# A nanobody against a putative antitoxin from Taylorella asinigenitalis

The starting design is a nanobody (VHH) that meets a putative antitoxin from Taylorella asinigenitalis with both its loops and its framework. All structures and binding outcomes described here come from computation, and none has been measured.

Target sequence: MSKFAKYRRFDMSDFIETEEDVVDYLNNALNENDVSFLAHALGVIAKSKGMTEISKKSGLSREALYKALREGAEPRFSTIASVLSALGFKISLNRVS

Starting nanobody: QVQLQESGGGLVQAGGSLRLSCAASGSLSSRYARGWYRQAPGKQRELVAVILDRSTNYADSVKGRFTISRDNAKNTVYLQMDSLRPEDTAVYYCNAQSQFTSYDEYWGQGTQVTVSS

In silico complex, binder last:
């Protein structure tokens, strides 16, 4: 716990303005190979795009989305796939040489 | 363990300029946003500027006057402060914060910037 009483951390959503920003942020999360980082990144993007729209497109309730995509969450891959599809992304594999 | 060290603080007249540096003891993963915060006496520590990859963000109070930049070869982040005002007087802290967690962070020890009228 910080010895400073309280401060306002930077807000990652302030860095996500363009489609290129979205792709960059998601790729940064994917490169960490940690599902919780990807879940968090999806949560930031979903809030930026509108949680109601993502809820409709993914078939998940708003409450389920907030819970699944909060810091430290490790949602099922099916949830991740549904959210990515709702955001307009396809999952593909690239072989690492 | 990575250590951050600020330099470049000091006393300057209003309207003047300073350049702060924040050297990291080792290479930091791209997971970390690098930033500057400041704390004036009796006030809450506040965000000044953050750099992440090719994107930057600034507090409204410093936009157009301060510029954050990074030299990855030197593991160093800079804060160029122009058109300084007395209200910019504070201890400036650099940090590195994870994009993906609230607890994964590094802080420098701070450098004093004093702007006299």
């Amino acid at each position: 716990m910080s010895k400073f009483a309280k401060y306002r951390r930077f807000d990652m959503s302030d860095f996500i303005e363009t489609e290129e920003d979205v792709v960059d942020y998601l790729n940064n999360a994917l490169n960490e190979n940690d599902v919780s980082f990807l879940a968090h990144a999806l949560g930031v993007i979903a809030k930026s795009k509108g949680m109601t729209e993502i809820s409709k497109k993914s078939g998940l309730s708003r409450e389920a989305l907030y819970k699944a995509l909060r810091e430290g969450a490790e949602p099922r891959f099916s949830t991740i796939a549904s959210v990515l599809s709702a955001l307009g992304f396809k999952i593909s594999l690239n072989r690492v040489s | 363990q990575v250590q951050l060290q600020e330099s470049g603080g000091g006393l300057v007249q209003a309207g003047g300029s300073l350049r702060l540096s924040c050297a990291a003891s080792g290479s930091l993963s791209s997971r970390y946003a690098r930033g500057w915060y400041r704390q004036a006496p009796g006030k809450q520590r506040e965000l000044v500027a953050v750099i992440l990859d090719r994107s930057t963000n600034y507090a409204d109070s410093v936009k157009g006057r301060f510029t954050i930049s990074r030299d990855n070869a030197k593991n160093t982040v800079y804060l160029q402060m122009d058109s300084l005002r007395p209200e910019d007087t504070a201890v400036y802290y650099c940090n590195a914060q994870s994009q993906f967690t609230s607890y994964d962070e590094y802080w420098g020890q701070g450098t004093q910037v004093t702007v006299s009228s």

Numbering runs sequentially along each chain, not by an antibody scheme. The nanobody's framework lies along the target's N-terminal loop, around Y7 and F10. CDR2 covers target M12 and F15, CDR1 reaches target E32, and CDR3 sets F100 against the helices while also touching target R9 and E71.

Each mutant is built on the incumbent, the best design so far, and compared with it. Changed residues always belong to the nanobody.

## S55→I and F100→N

S55 rests against target F15, while F100 nestles among target Y25, N28, A29, E32, F37, H40 and A41. The modelled interface deteriorates sharply, and no reliable binding geometry emerges. A small amide probably suits this largely aromatic and aliphatic pocket poorly, though I55 may contribute.

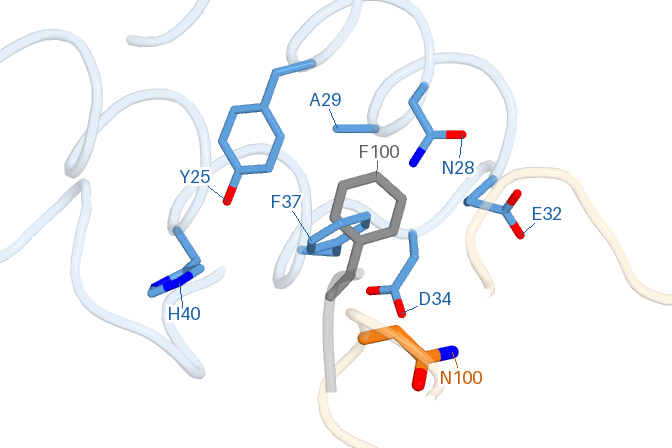
F100→N near target Y25, F37 and H40, with the old side chain gray, the new one orange and target residues blue. Here and below, any dashes link polar atoms that lie close in one sampled model; only those that persist from model to model count as bonds in the text.

## T56→V, N57→Q and F100→W

T56 grazes target F15, N57 lies against it, and F100 occupies the helical pocket. This mutant scores below the incumbent. Q57 adds a hydrogen bond to the backbone of target D14. W100 keeps most pocket contacts and bonds to H40 through the backbone, but loses A41. Elsewhere, nanobody D53 and R54 release target N28 and D24. The larger ring may shift the fit, although its effect is not isolated.

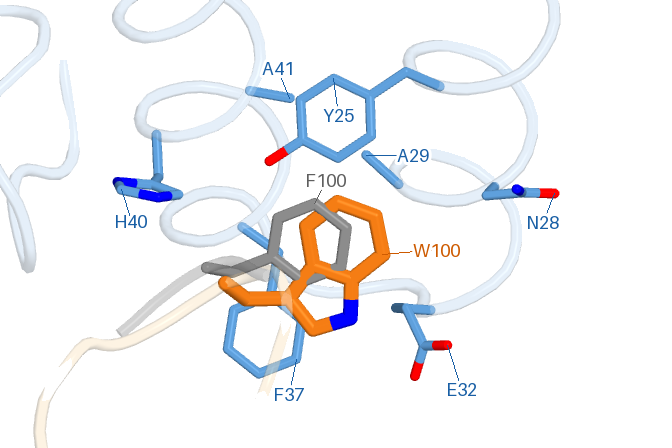
F100→W among target Y25, F37, H40 and A41.

## S29→Y and F100→L

S29 in CDR1 only brushes target E32, whereas F100 lies between target Y25 and F37. The pair is predicted to be severely damaging, and the docking becomes uncertain. Leucine is hydrophobic but lacks a flat ring, so it may fill the pocket badly; the bulk of Y29 could also interfere.

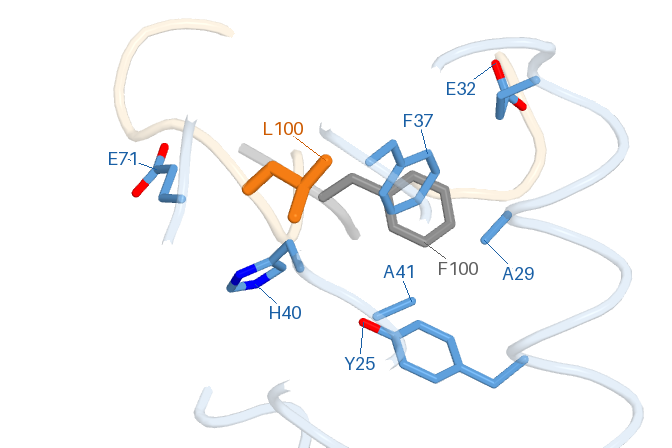
F100→L beside target Y25, A29 and F37.

## F100→T and Y103→V

Both changes fall in CDR3, where F100 fills the pocket and Y103 skims target E71. The mutant scores far below the incumbent and has no dependable placement. Short, β-branched side chains could both leave space empty and alter the loop's shape.

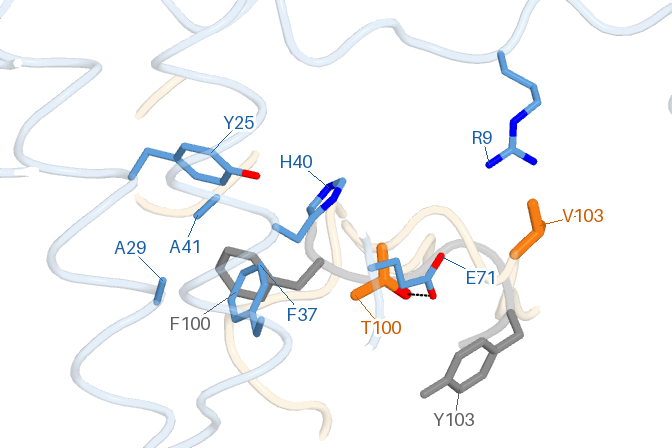
F100→T and Y103→V near target Y25, F37 and E71.

## R31→Y and F100→N

R31 forms a salt bridge with target E32 and touches F37, residues that F100 also contacts. A strongly deleterious effect is predicted, with no credible bound arrangement. Removing a charge pair and a ring together plausibly undermines this patch from both sides.

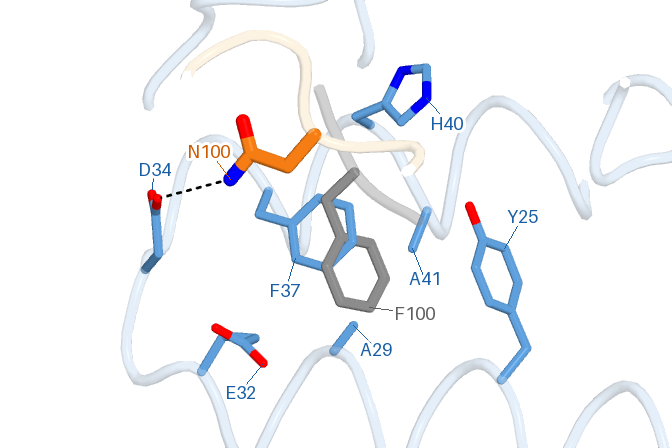
F100→N facing target Y25, E32 and F37.

## S29→A, V50→I and L52→F

S29 lies at the edge of target E32. In CDR2, V50 contacts target F10 and F15, and L52 contacts M12 and F15. The modelled interface deteriorates greatly. I50 and F52 keep the same partners, but A29 has no steady contact, and nanobody Y37 loses its hydrogen bond to the target F10 backbone. The links to target N28 and D24 also go. Extra bulk may push the surfaces apart.

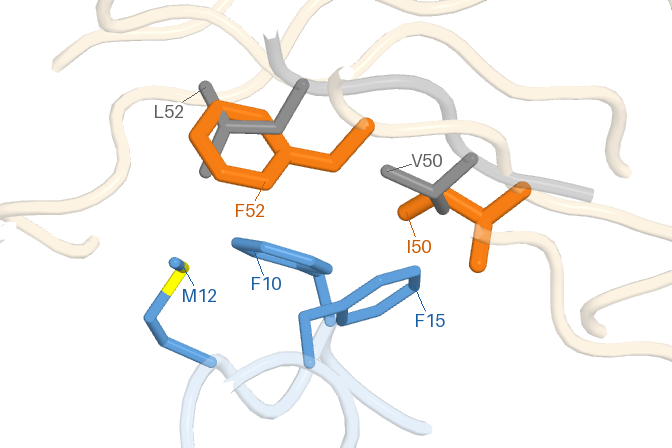
L52→F and V50→I against target F10, M12 and F15.

## F100→Q and T101→N

Next to F100 in its pocket, T101 touches target F37 and makes a backbone hydrogen bond to R9. These changes are predicted to be highly damaging, leaving the complex ill defined. Glutamine is longer than asparagine, but its amide is probably still a poor substitute for a ring.

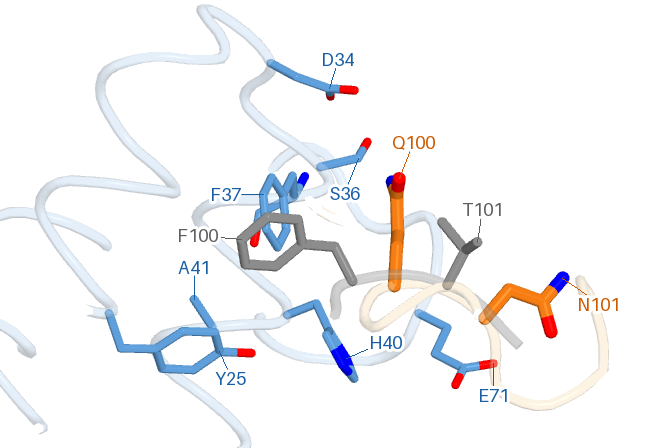
F100→Q and T101→N near target Y25, F37 and H40.

## S29→K and D53→F

S29 makes glancing contact with target E32, and D53 hydrogen-bonds to target N28. The mutant falls far below the incumbent, without a trustworthy orientation. Phenylalanine cannot keep that bond and may crowd a polar edge, but the cause remains unresolved.

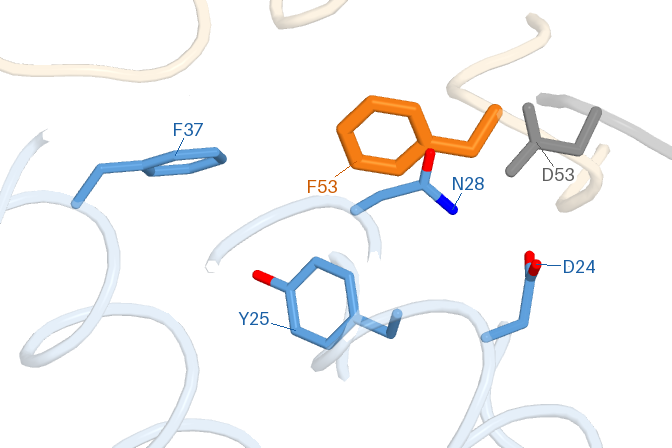
D53→F beside target D24, Y25 and N28.

## Q97→W and F100→E

Q97 hydrogen-bonds to target Y7 and lies against R9 and F10; F100 sits in the pocket bordered by target E32. The prediction is strongly deleterious, and no convincing complex forms. E100 would bring a charge into nonpolar surroundings near another carboxylate, while W97 may be too large for its place.

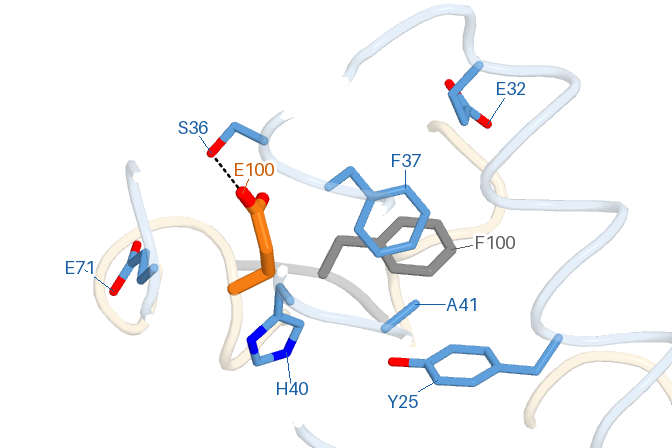
F100→E near target Y25, E32 and F37.

## R54→N and Q99→R

R54 forms salt bridges with target E20 and D24. Q99 contacts target M12 and Y25, with a backbone hydrogen bond to the latter. The modelled interface improves, and this mutant becomes the incumbent, carrying both changes forward.

R99 keeps the contacts of glutamine, while N54 makes no steady contact. Nanobody D53 also releases target N28, and F100 no longer touches H40. The contacts do not explain the gain, but they suggest that the salt bridges of R54 are dispensable.

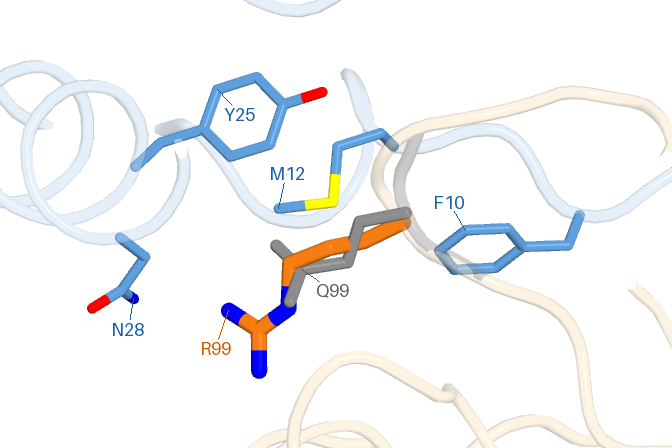
Q99→R beside target F10, M12, Y25 and N28.

## L52→V and R99→N

L52 touches target M12 and F15, and R99 touches M12 and Y25. This mutant scores far below the new incumbent, and its position on the target is uncertain. Shortening both side chains may leave M12 poorly covered.

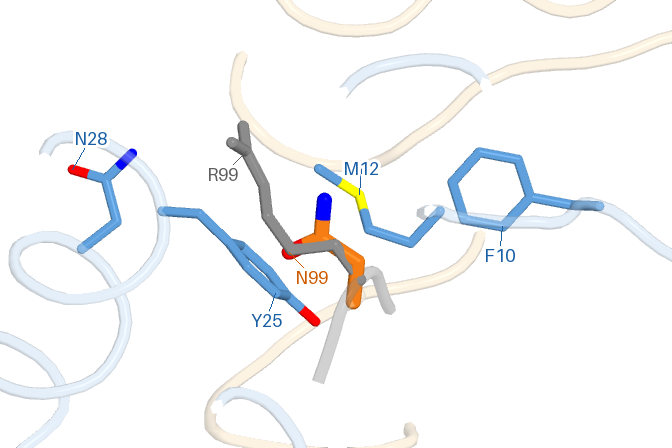
R99→N near target M12 and Y25, with the variant laid onto the earlier design's pose.

## R99→L and F100→L

These neighbours both lean on target Y25, with R99 extending to M12 and F100 to F37. The double change is predicted to be very damaging and yields no reliable model of the complex. Hydrophobicity alone appears insufficient here; length and shape probably matter too.

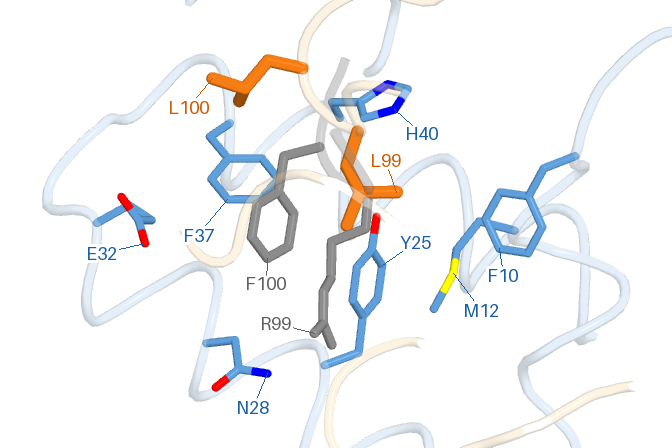
F100→L and R99→L near target M12, Y25 and F37.

## R31→S and L52→D

R31 pairs with target E32 and touches F37, while L52 covers target M12 and F15. The modelled interface deteriorates severely, losing any well-defined arrangement. Serine cannot keep the salt bridge, and aspartate on a nonpolar patch would likely be costly to strip of water.

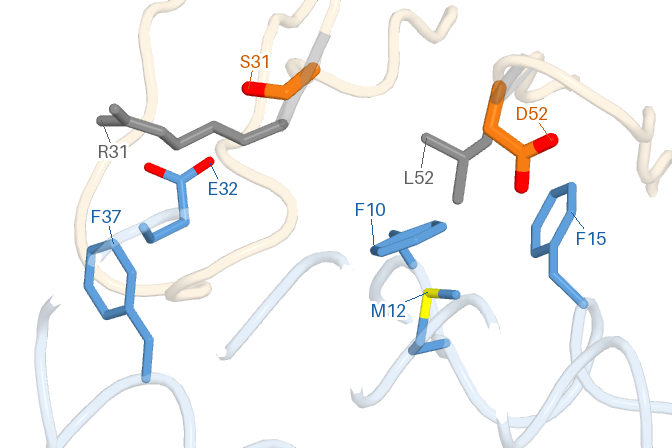
L52→D and R31→S near target M12, F15, E32 and F37, with the variant laid onto the earlier design's pose.

## R31→I and R99→Q

One arginine bridges to target E32, and the other lies along target M12 and Y25. The mutant scores far below the incumbent and cannot be placed with confidence. Glutamine at 99 was compatible with the starting complex, which casts suspicion on I31, though the reversion may also cost something.

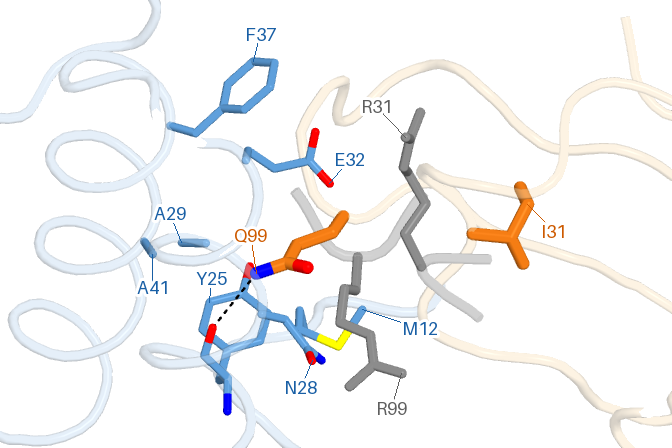
R99→Q and R31→I near target M12, Y25, E32 and F37.

## R31→S and T101→R

R31 supplies the salt bridge to target E32, and both it and T101 touch target F37. The combination is predicted to be strongly deleterious. R101 keeps F37 and adds a salt bridge to target D34 and a hydrogen bond to S36, but S31 only grazes E32. The new polar contacts may not repay the lost one, or R101 may itself strain the loop.

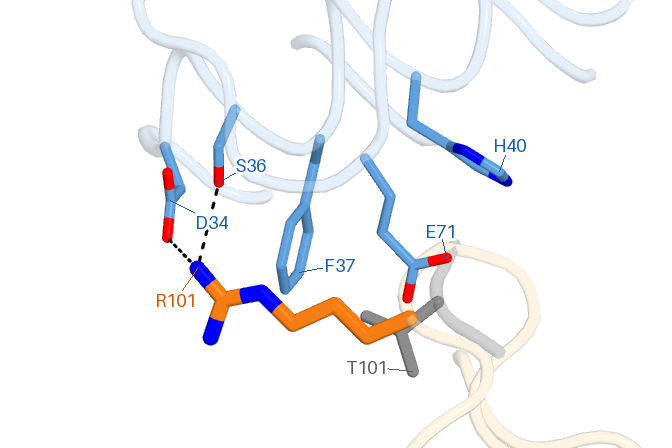
T101→R beside target D34, S36 and F37.

## L52→V, S55→A and Q97→D

L52 meets target M12 and F15, S55 meets F15, and Q97 now hydrogen-bonds to target R9. The result scores far below the incumbent. Yet V52 and A55 keep their partners, V52 also reaches target F10, and D97 touches F10 and forms a salt bridge with R9. These contacts do not account for the loss; looser packing or the cost of burying aspartate might.

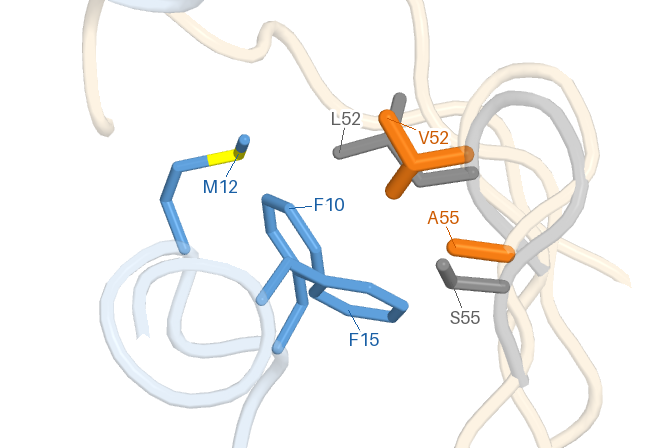
L52→V and S55→A against target F10, M12 and F15.

## N57→S, T101→S and S102→Y

N57 lies against target F15 and T101 against target F37. S102 hydrogen-bonds to target E71 and, through the backbone, to both R9 and E71. The changes are predicted to be beneficial, and all are carried into a new incumbent.

S57 stays on F15, and S101 now hydrogen-bonds to E71. Y102 keeps the backbone bond to E71 and lays its ring against that residue and target H40. Nanobody R99 gains a backbone bond to H40, and nanobody Y37 reaches target R9. Broader coverage of H40 and E71 plausibly helps, although no single change can be credited.

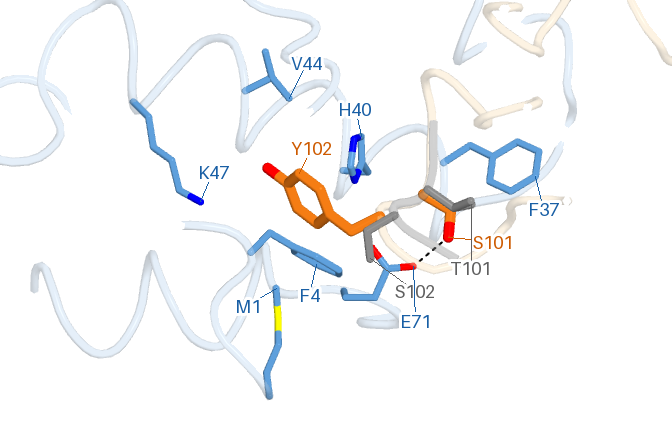
S102→Y and T101→S near target F37, H40 and E71.

## The resulting design

The best design overall carries R54→N, N57→S, Q99→R, T101→S and S102→Y. It scores far above the start, and its interface is predicted with confidence.

Final nanobody: QVQLQESGGGLVQAGGSLRLSCAASGSLSSRYARGWYRQAPGKQRELVAVILDNSTSYADSVKGRFTISRDNAKNTVYLQMDSLRPEDTAVYYCNAQSRFSYYDEYWGQGTQVTVSS

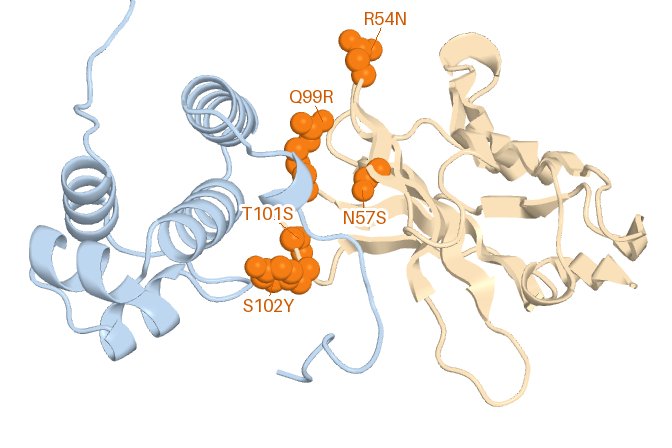
The whole final complex, with the target pale blue, the nanobody pale orange and side chains that differ from the start as orange spheres.

## What this target wants from a binder

The predictions favor phenylalanine at nanobody position 100, among target Y25, A29, F37 and A41. Every mutant replacing it scores lower, and only the one with tryptophan retains a defined complex. They likewise favor arginine at 31, paired with target E32, and medium-sized aliphatic residues, V50 and L52, over target F10, M12 and F15. Because changes always came in groups, these preferences are inferred from patterns.

In the rest of CDR3, the favored combination is Q97 bonding to target R9, the long side chain of R99 along Y25, a small hydroxyl at 101 for E71, and an aromatic ring at 102 against H40. Serines at 55 and 57 suffice beside F15, and framework Y37, R45 and L47 hold the target's N-terminal loop.

The predictions argue against small, polar or charged residues in the helical pocket, against resizing or charging position 52, and against giving up R31. Salt bridges are a poor guide on their own: mutants that add them at 97 or 101 score far lower, while one that loses them at 54 scores higher.